Side-chain requirements of a minibinder against a Caudoviricetes DNA binding protein

The surface covered by the binder lies mainly along a helix near the C-terminus of the target sequence, where nonpolar side chains sit among glutamates, and extends onto the following tail and a neighbouring polar loop. The target is a DNA binding protein from unclassified Caudoviricetes, or possibly one domain of it, and the binder is a 69-residue minibinder.

Target sequence: MNTITFMTRHKSYKDMQEHLSERHKQILEILENKEMTTREIAQELYKKHYTNTADVNNARPRITELESLGFVTTEKTKKCSITNKEVAVYRLTTEIEKMILENENHIPSY

Starting binder sequence: SRRFEEEIDVLLRALKRRFGLLDKTLRKQRKKLLAMGPEKFESILNNPDAFRDLVKKIVAADKADKAAQ

Predicted starting complex, target first:
């Protein structure tokens, strides 16, 4: 069973989006029509004056939560120029992806 | 027509990622969705019950294709 304790029943993405924190909403705004790594999102938060530093930890916990809720996803990685590690590149989920997720409980086991 | 084909490909890519569909299944379903036409396809996308039934049929076809391998 794919159940998040915070969600006791199926809810629409519109309903969930209304209850997101300010930081969550800022990250979703930053990712509009863009793909970014966690570090790039943290840098953009700082550049827009949403945070006082560009520390990756300003973004990482919120990105993990957004991914768990189905608001962001990743399909690829790229090499971080700073750490030289392969890191996930995040984007917003598409409307069709959200439709699939909202109907997940009505689709036979997969 | 290009937009119609793009929406089909977005749907099938999302379903492949979510359910691990065989490429054989995706090719068959792509042909069926194209043959349906843009008006019918769009009406399905705008009807939650119809959309769920479409996804169920595609997943069932994939199960059948996997069983036949």
């Amino acid at each position: 069973m794919n159940t998040i304790t915070f969600m006791t029943r199926h809810k629409s993405y519109k309903d969930m989006q209304e209850h997101l924190s300010e930081r969550h909403k800022q990250i979703l705004e930053i990712l509009e029509n863009k793909e970014m790594t966690t570090r790039e999102i943290a840098q953009e938060l700082y550049k827009k004056h949403y945070t006082n530093t560009a520390d990756v930890n300003n973004a990482r916990p919120r990105i993990t939560e957004l991914e768990s809720l189905g608001f962001v996803t990743t399909e690829k990685t790229k090499k971080c120029s700073i750490t030289n590690k392969e890191v996930a590149v995040y984007r917003l989920t598409t409307e069709i992806e959200k439709m699939i997720l909202e109907n997940e409980n009505h689709i036979p086991s997969y | 027509s290009r937009r119609f084909e793009e929406e089909i490909d977005v749907l099938l890519r999302a379903l492949k990622r979510r359910f691990g569909l065989l490429d054989k299944t995706l090719r068959k379903q792509r042909k069926k969705l194209l043959a349906m036409g843009p008006e019918k396809f769009e009406s399905i996308l705008n009807n939650p019950d119809a959309f769920r039934d479409l996804v169920k049929k595609i997943v069932a076809a994939d199960k059948a294709d996997k069983a036949a391998q």

At the outset, binder helix 1 lies against target I96 and I100 and reaches the loop from T73 to E75. Binder helix 3 touches target M99, and helix 4 follows the target from M99 to I107. All structures and outcomes here are computed rather than measured, with each mutation's effect inferred from a model's assessment of the predicted interface. Each candidate is made from the running best, initially the starting design.

1. Given L to F at position 11, the candidate is expected to equal the running best in binding the target. On helix 1, leucine rests against target I96. Phenylalanine also reaches target I100, as binder R18 now does, but the wider contact brings no evident advantage, and leucine stays.

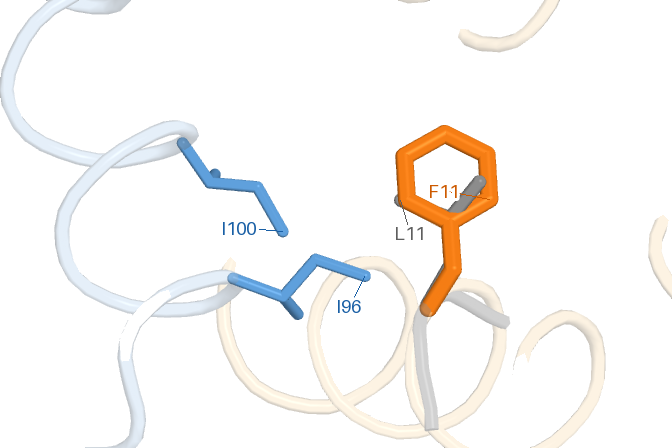
L to F at position 11, with the old side chain in gray, the new one in orange and target I96 and I100 in blue. These views use one predicted model apiece and draw its polar contacts as dashes; a bond that most other predictions lack is treated as absent in the text.

2. Computational assessment of A to S at position 14 with R to E at position 17 places the pair below the running best. On helix 1, A14 grazes target E97 and I100, while R17 hydrogen-bonds to target T73 and the T74 backbone and forms a salt bridge with E75. The candidate cannot be placed reliably on the target. Repulsion between glutamates is plausible, but neither mutation is isolated, and both are dropped.

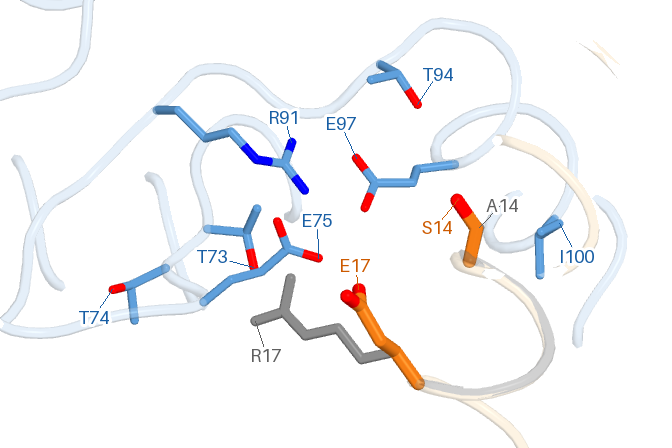
A to S at position 14 and R to E at position 17, laid onto the earlier pose beside target T73, E75, E97 and I100.

3. For binding to the target, V to M at position 55 is predicted to be beneficial. From helix 4, valine touches only target I107, whereas methionine spans I100, N103 and I107, suggesting that its longer, flexible side chain fills unused space. Binder L11, V59 and K63 also gain contacts with target I100, I107 and Y110, respectively. The mutation is carried forward.

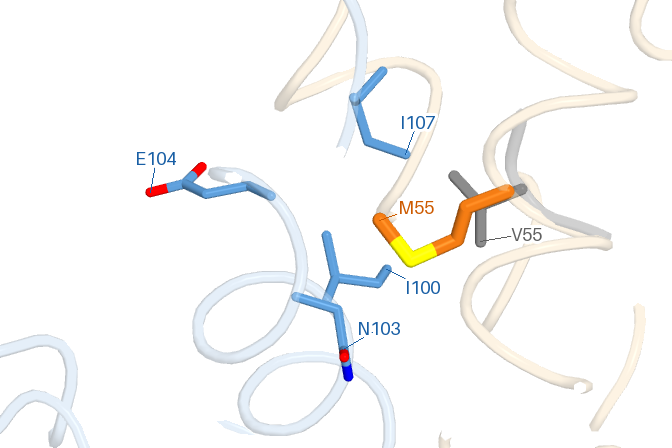
V to M at position 55, with target I100, N103, E104 and I107.

4. Introducing R to F at position 17 and K to R at position 56 leaves the binder's predicted affinity essentially unchanged. Position 17 loses its hydrogen bonds to the target loop and its salt bridges with target E75 and E97. On helix 4, R56 hydrogen-bonds to the target H106 backbone, and binder F51 and R52 gain contact with target N103. These gains, or relief from the like charge of target R91, may offset the loss. Neither mutation is kept.

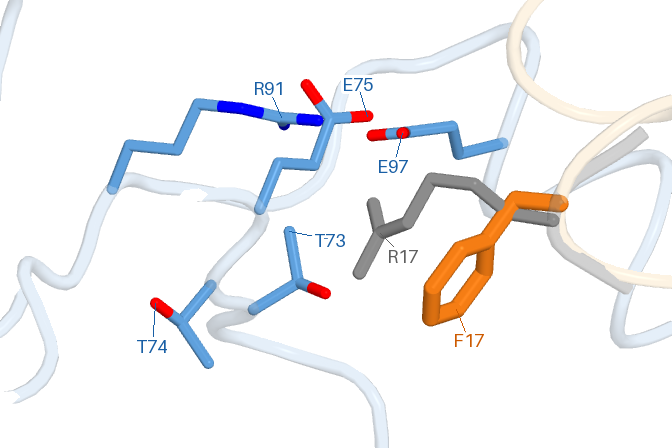
R to F at position 17, with target T73, T74, E75, R91 and E97.

5. Given D to N at position 62, the candidate is expected to bind about as well as the running best. Neither side chain at this helix 4 position holds a stable contact with the target, which may explain why removing the charge matters little. Aspartate remains.

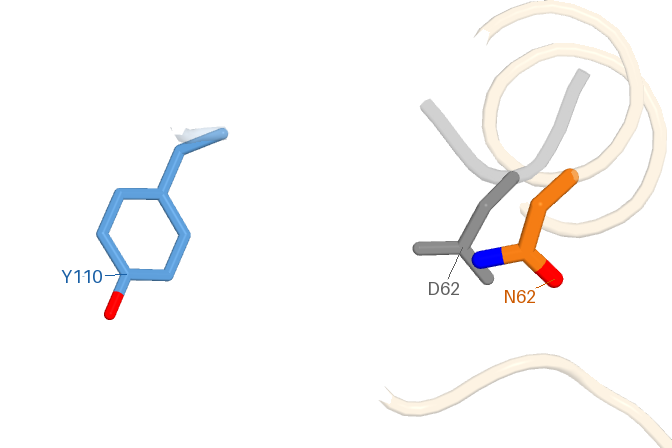
D to N at position 62, with target Y110.

6. Modelling of L to N at position 45 places it far below the running best. The helix 3 leucine lies against target M99, whereas asparagine only skims I96 and M99. Binder R17 also loses its salt bridge with target E97. A polar amide probably suits this nonpolar patch poorly and may disturb the binder's own packing, so leucine is retained.

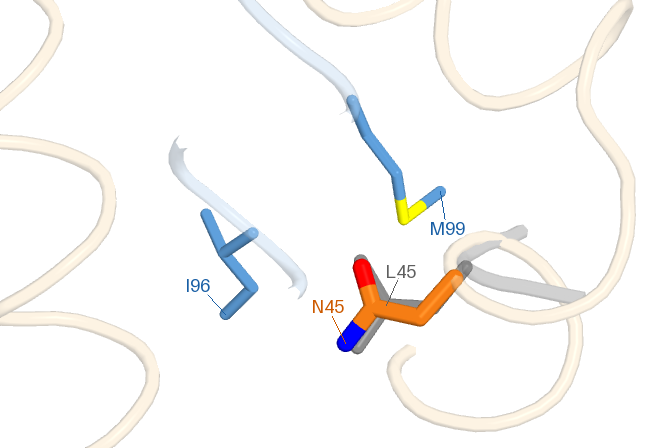
L to N at position 45, with target I96 and M99.

7. For binding to the target, R to H at position 13 with R to L at position 52 is predicted to be beneficial. On helix 1, histidine replaces a salt bridge to target E75 with a hydrogen bond and close packing. On helix 4, leucine gives up a hydrogen bond to target N103 and rests against both N103 and H106. Binder R18 and F19 gain contacts with target L101 and E104, respectively, while binder K56 loosens from target I107. The shorter side chains may fit more snugly, though their contributions cannot be separated. Both are carried forward.

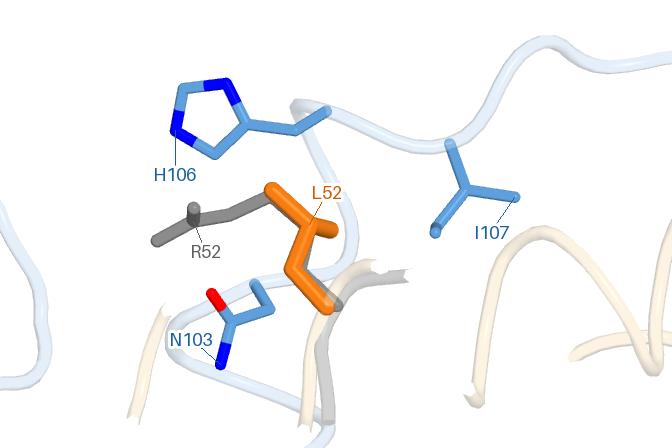
R to L at position 52, with target N103, H106 and I107.

8. Introducing K to H at position 63 increases the binder's predicted affinity. This helix 4 position loses hydrogen bonds to target S109 and Y110 but stays in contact with Y110. An imidazole ring may suit the tyrosine better than a flexible, charged lysine, although the contacts alone do not explain the gain. Histidine joins the running best.

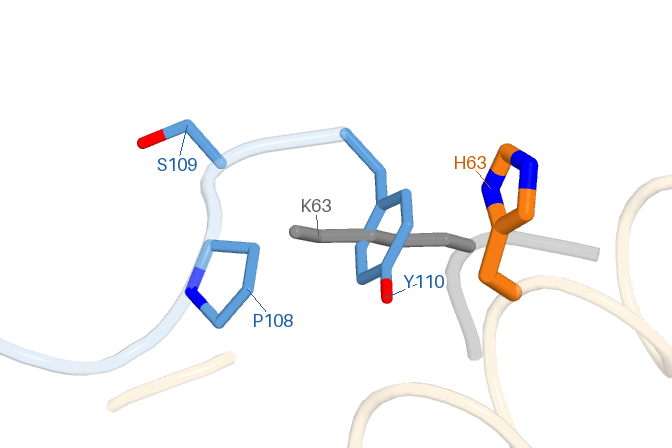
K to H at position 63, with target P108, S109 and Y110.

9. Given A to E at position 14 and R to Q at position 18, the candidate is expected to fall far short of the running best in binding. Beforehand, binder A14 sits close to target E97 and I100, and binder R18 lies across target I100 and L101. Afterwards, no dependable arrangement of the complex emerges. A larger, acidic residue beside target E97 could cause crowding and repulsion, but losing arginine may also contribute. Both mutations are discarded.

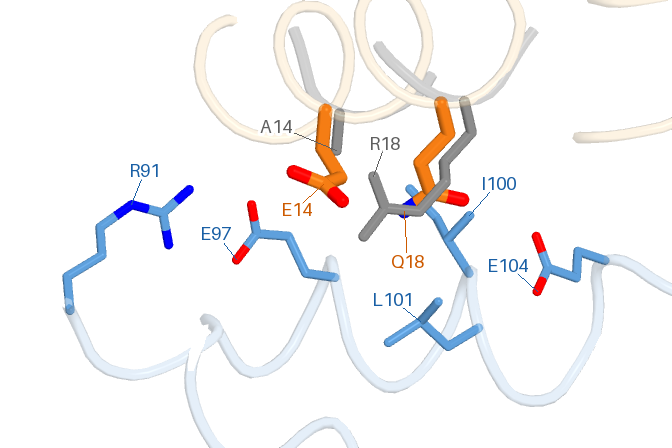
A to E at position 14 and R to Q at position 18, laid onto the earlier pose beside target E97, I100, L101 and E104.

10. Computational assessment of L to F at position 45 with H to Q at position 63 places the pair below the running best. Phenylalanine touches target I96 as well as M99, but glutamine only brushes target S109 and Y110. Binder F19 gains contact with target Y110, while binder L52 loses target N103. Either excess bulk at position 45 or the missing ring at 63 could be responsible, and neither mutation is adopted.

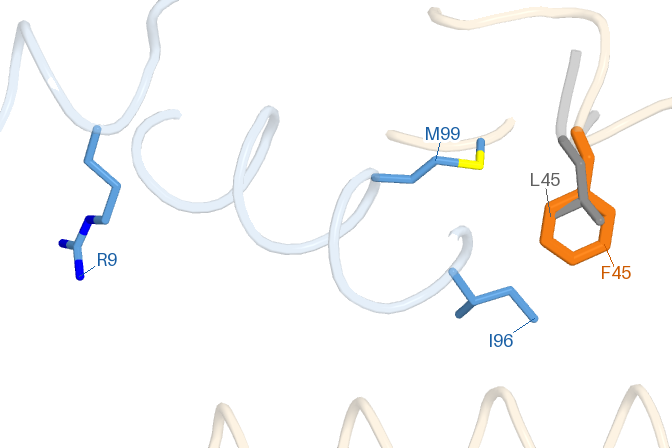
L to F at position 45, with target R9, I96 and M99.

11. For binding to the target, M to I at position 55 is predicted to be inconsequential. Isoleucine keeps target I107 but loses I100 and N103, and binder R18 also leaves target I100. Its contacts resemble those of the earlier valine, so methionine's extra reach cannot fully explain its advantage over valine. Nonpolar volume, similar in methionine and isoleucine, may matter more. Methionine stays.

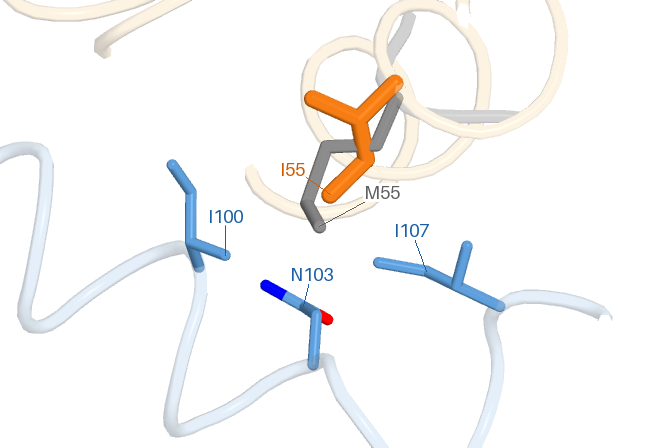
M to I at position 55, with target I100, N103 and I107.

12. Introducing R to P at position 17 and K to R at position 56 greatly decreases predicted affinity. R56 again hydrogen-bonds to the target H106 backbone, but position 17 loses its polar network, and binder H13 and R18 lose target E75 and I100, respectively. Candidate 4 tolerates phenylalanine at 17 alongside R56, albeit in an earlier background, so distortion of helix 1 by proline is the likelier cause. The running best stands.

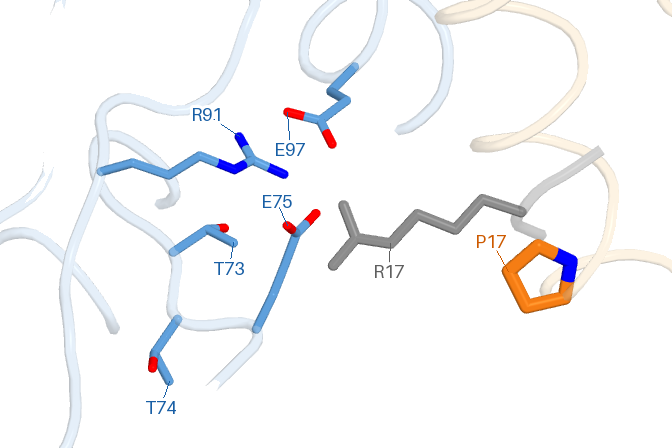
R to P at position 17, with target T73, T74, E75, R91 and E97.

13. Given E to A at position 7, the candidate is expected to match the running best in binding. Both side chains make only glancing contact with target I96 from helix 1, suggesting that the negative charge contributes little here. The mutation is not retained.

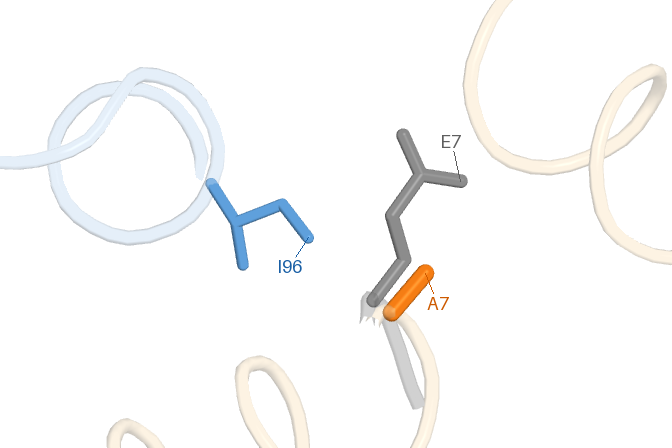
E to A at position 7, with target I96.

14. Modelling of E to N at position 7 with V to I at position 10 places the pair above the running best. Asparagine settles against target I96, which glutamate only grazes, while isoleucine keeps valine's contact with target I96 and loses T94. Binder L11 gains target I100 as binder R18 releases it. Helix 1 may sit better around target I96, although neither mutation can be credited alone. Both are carried forward.

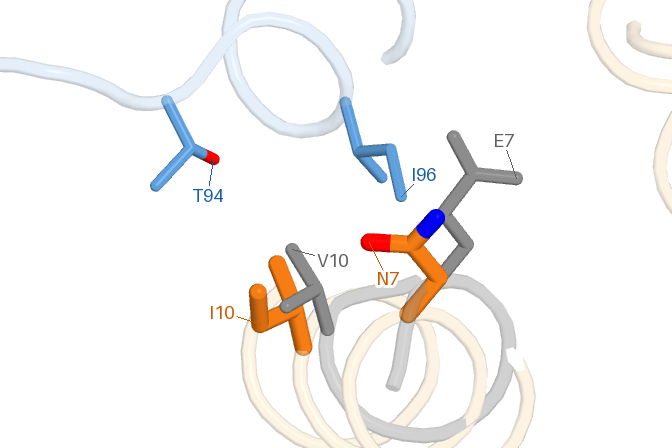
E to N at position 7 and V to I at position 10, with target T94 and I96.

15. For binding to the target, L to F at position 11 with R to K at position 18 is predicted to make little difference. Phenylalanine touches target I96 and I100, just as leucine does. Lysine keeps target L101 and adds packing and a salt bridge with E104, while binder L45 regains target M99. These additions yield no clear benefit, and the pair is set aside.

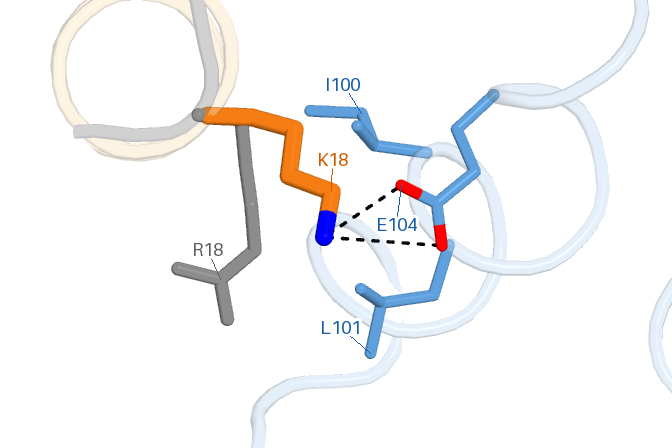
R to K at position 18, with target I100, L101 and E104.

16. Introducing E to R at position 5 and R to K at position 18 leaves modelled affinity about the same. Position 5, on helix 1, has no lasting target contact with either charge. Lysine trades target L101 for a salt bridge with E104, perhaps offset by binder F19 and L52 losing target E104 and N103, respectively. Neither mutation is kept.

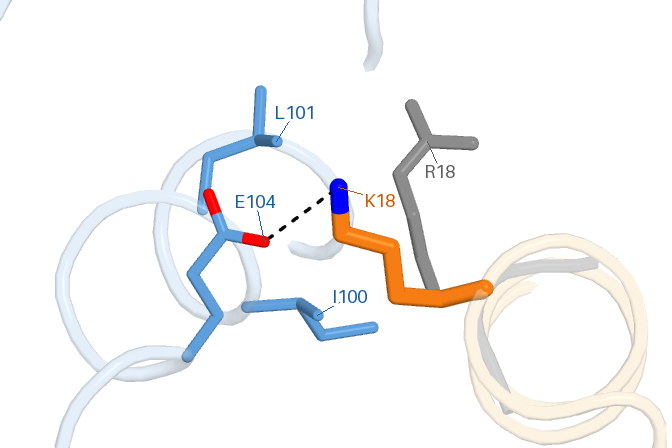
R to K at position 18, beside target I100, L101 and E104.

17. Given D to E at position 49 and F to L at position 51, the candidate is expected to bind far less well than the running best. On helix 4, neither acidic residue at 49 engages the target steadily, while leucine at 51 keeps target M99 but loses I100. Contacts shift elsewhere too: despite some gains, binder N7, L11 and R18 lose target I96, I100 and L101, respectively. Loss of the aromatic ring is the more plausible cause, though it is not isolated. Both mutations are rejected.

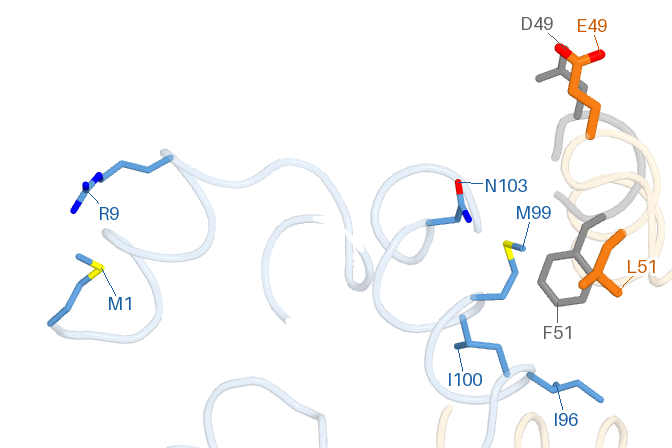
D to E at position 49 and F to L at position 51, with target I96, M99, I100 and N103.

18. Computational assessment of R to Y at position 17 with F to N at position 51 places the pair far below the running best. Tyrosine keeps none of arginine's contacts, and asparagine loses target I100 and scarcely reaches M99. Because candidate 4 tolerates an aromatic residue at 17, suspicion again falls mainly on the loss of binder F51. The running best is unchanged.

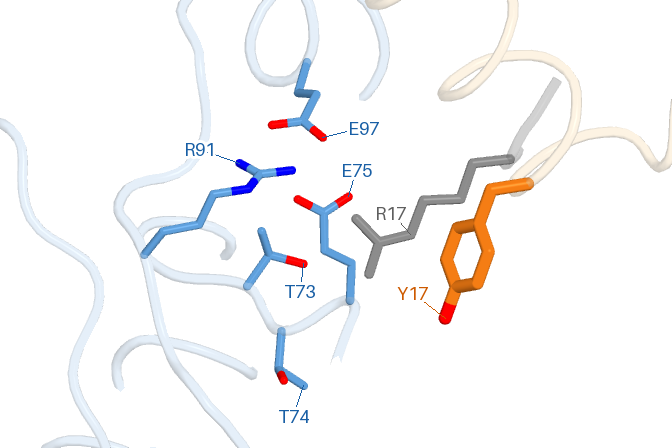
R to Y at position 17, with target T73, T74, E75, R91 and E97.

19. For binding to the target, R to K at position 18 alone is predicted to be inconsequential. Lysine again exchanges target L101 for a salt bridge with E104, while binder F19 and L52 lose target E104 and N103, respectively. The two basic residues appear to offer comparable alternatives, and arginine stays.

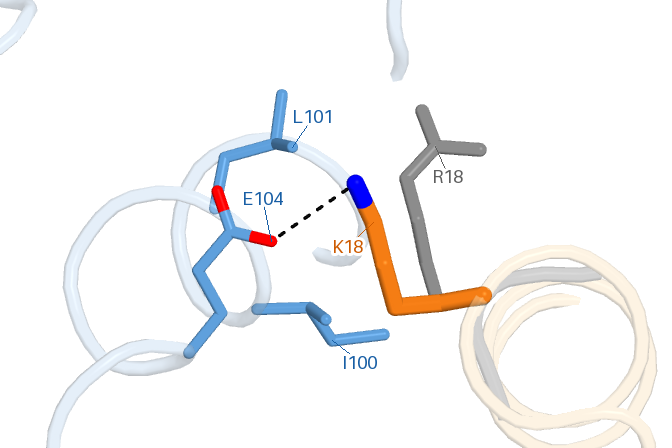
R to K at position 18, shown with target I100, L101 and E104.

The overall best design is candidate 14, which has a confidently modelled interface and is predicted to bind far better than the starting design. It carries E to N at position 7, V to I at 10, R to H at 13, R to L at 52, V to M at 55 and K to H at 63.

Final binder sequence: SRRFEENIDILLHALKRRFGLLDKTLRKQRKKLLAMGPEKFESILNNPDAFLDLMKKIVAADHADKAAQ

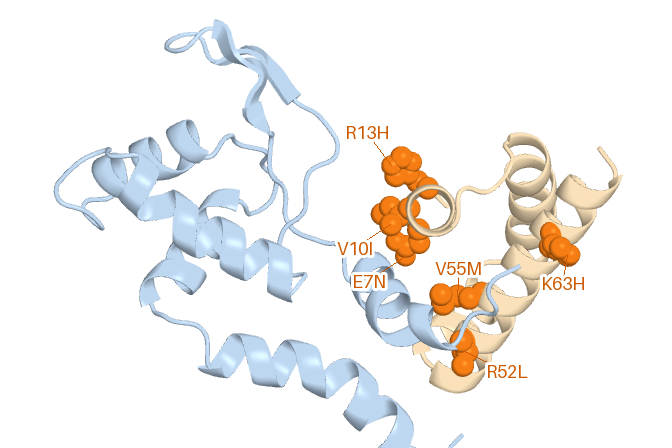
The final complex, with the target in pale blue, the binder in pale orange and side chains that differ from the start as orange spheres.

The predictions favor a binder that covers target I96, M99, I100 and I107 with mostly nonpolar side chains. On binder helix 1, N7 and I10, favored as a pair, join L11 and L15 over target I96 and I100. On helix 4, the preference appears to be for phenylalanine at 51 and for methionine or isoleucine at 55. Binder L52, favored together with H13, covers target N103 and H106, while binder V59 and H63 meet target Y110. Leucine remains the best-supported choice at binder position 45, although it has no steady target contact in the final model.

At the polar margin, binder H13 and R17 engage the loop around target E75, and either arginine or lysine serves at binder position 18. Additional salt bridges do not reliably improve predicted binding, and even R17 is replaceable in one combination. The predictions argue against asparagine at binder position 45 and, on the less certain evidence of paired mutations, against smaller residues at 51, proline at 17, and glutamate at 14 or 17, where it would face the target's own acidic side chains.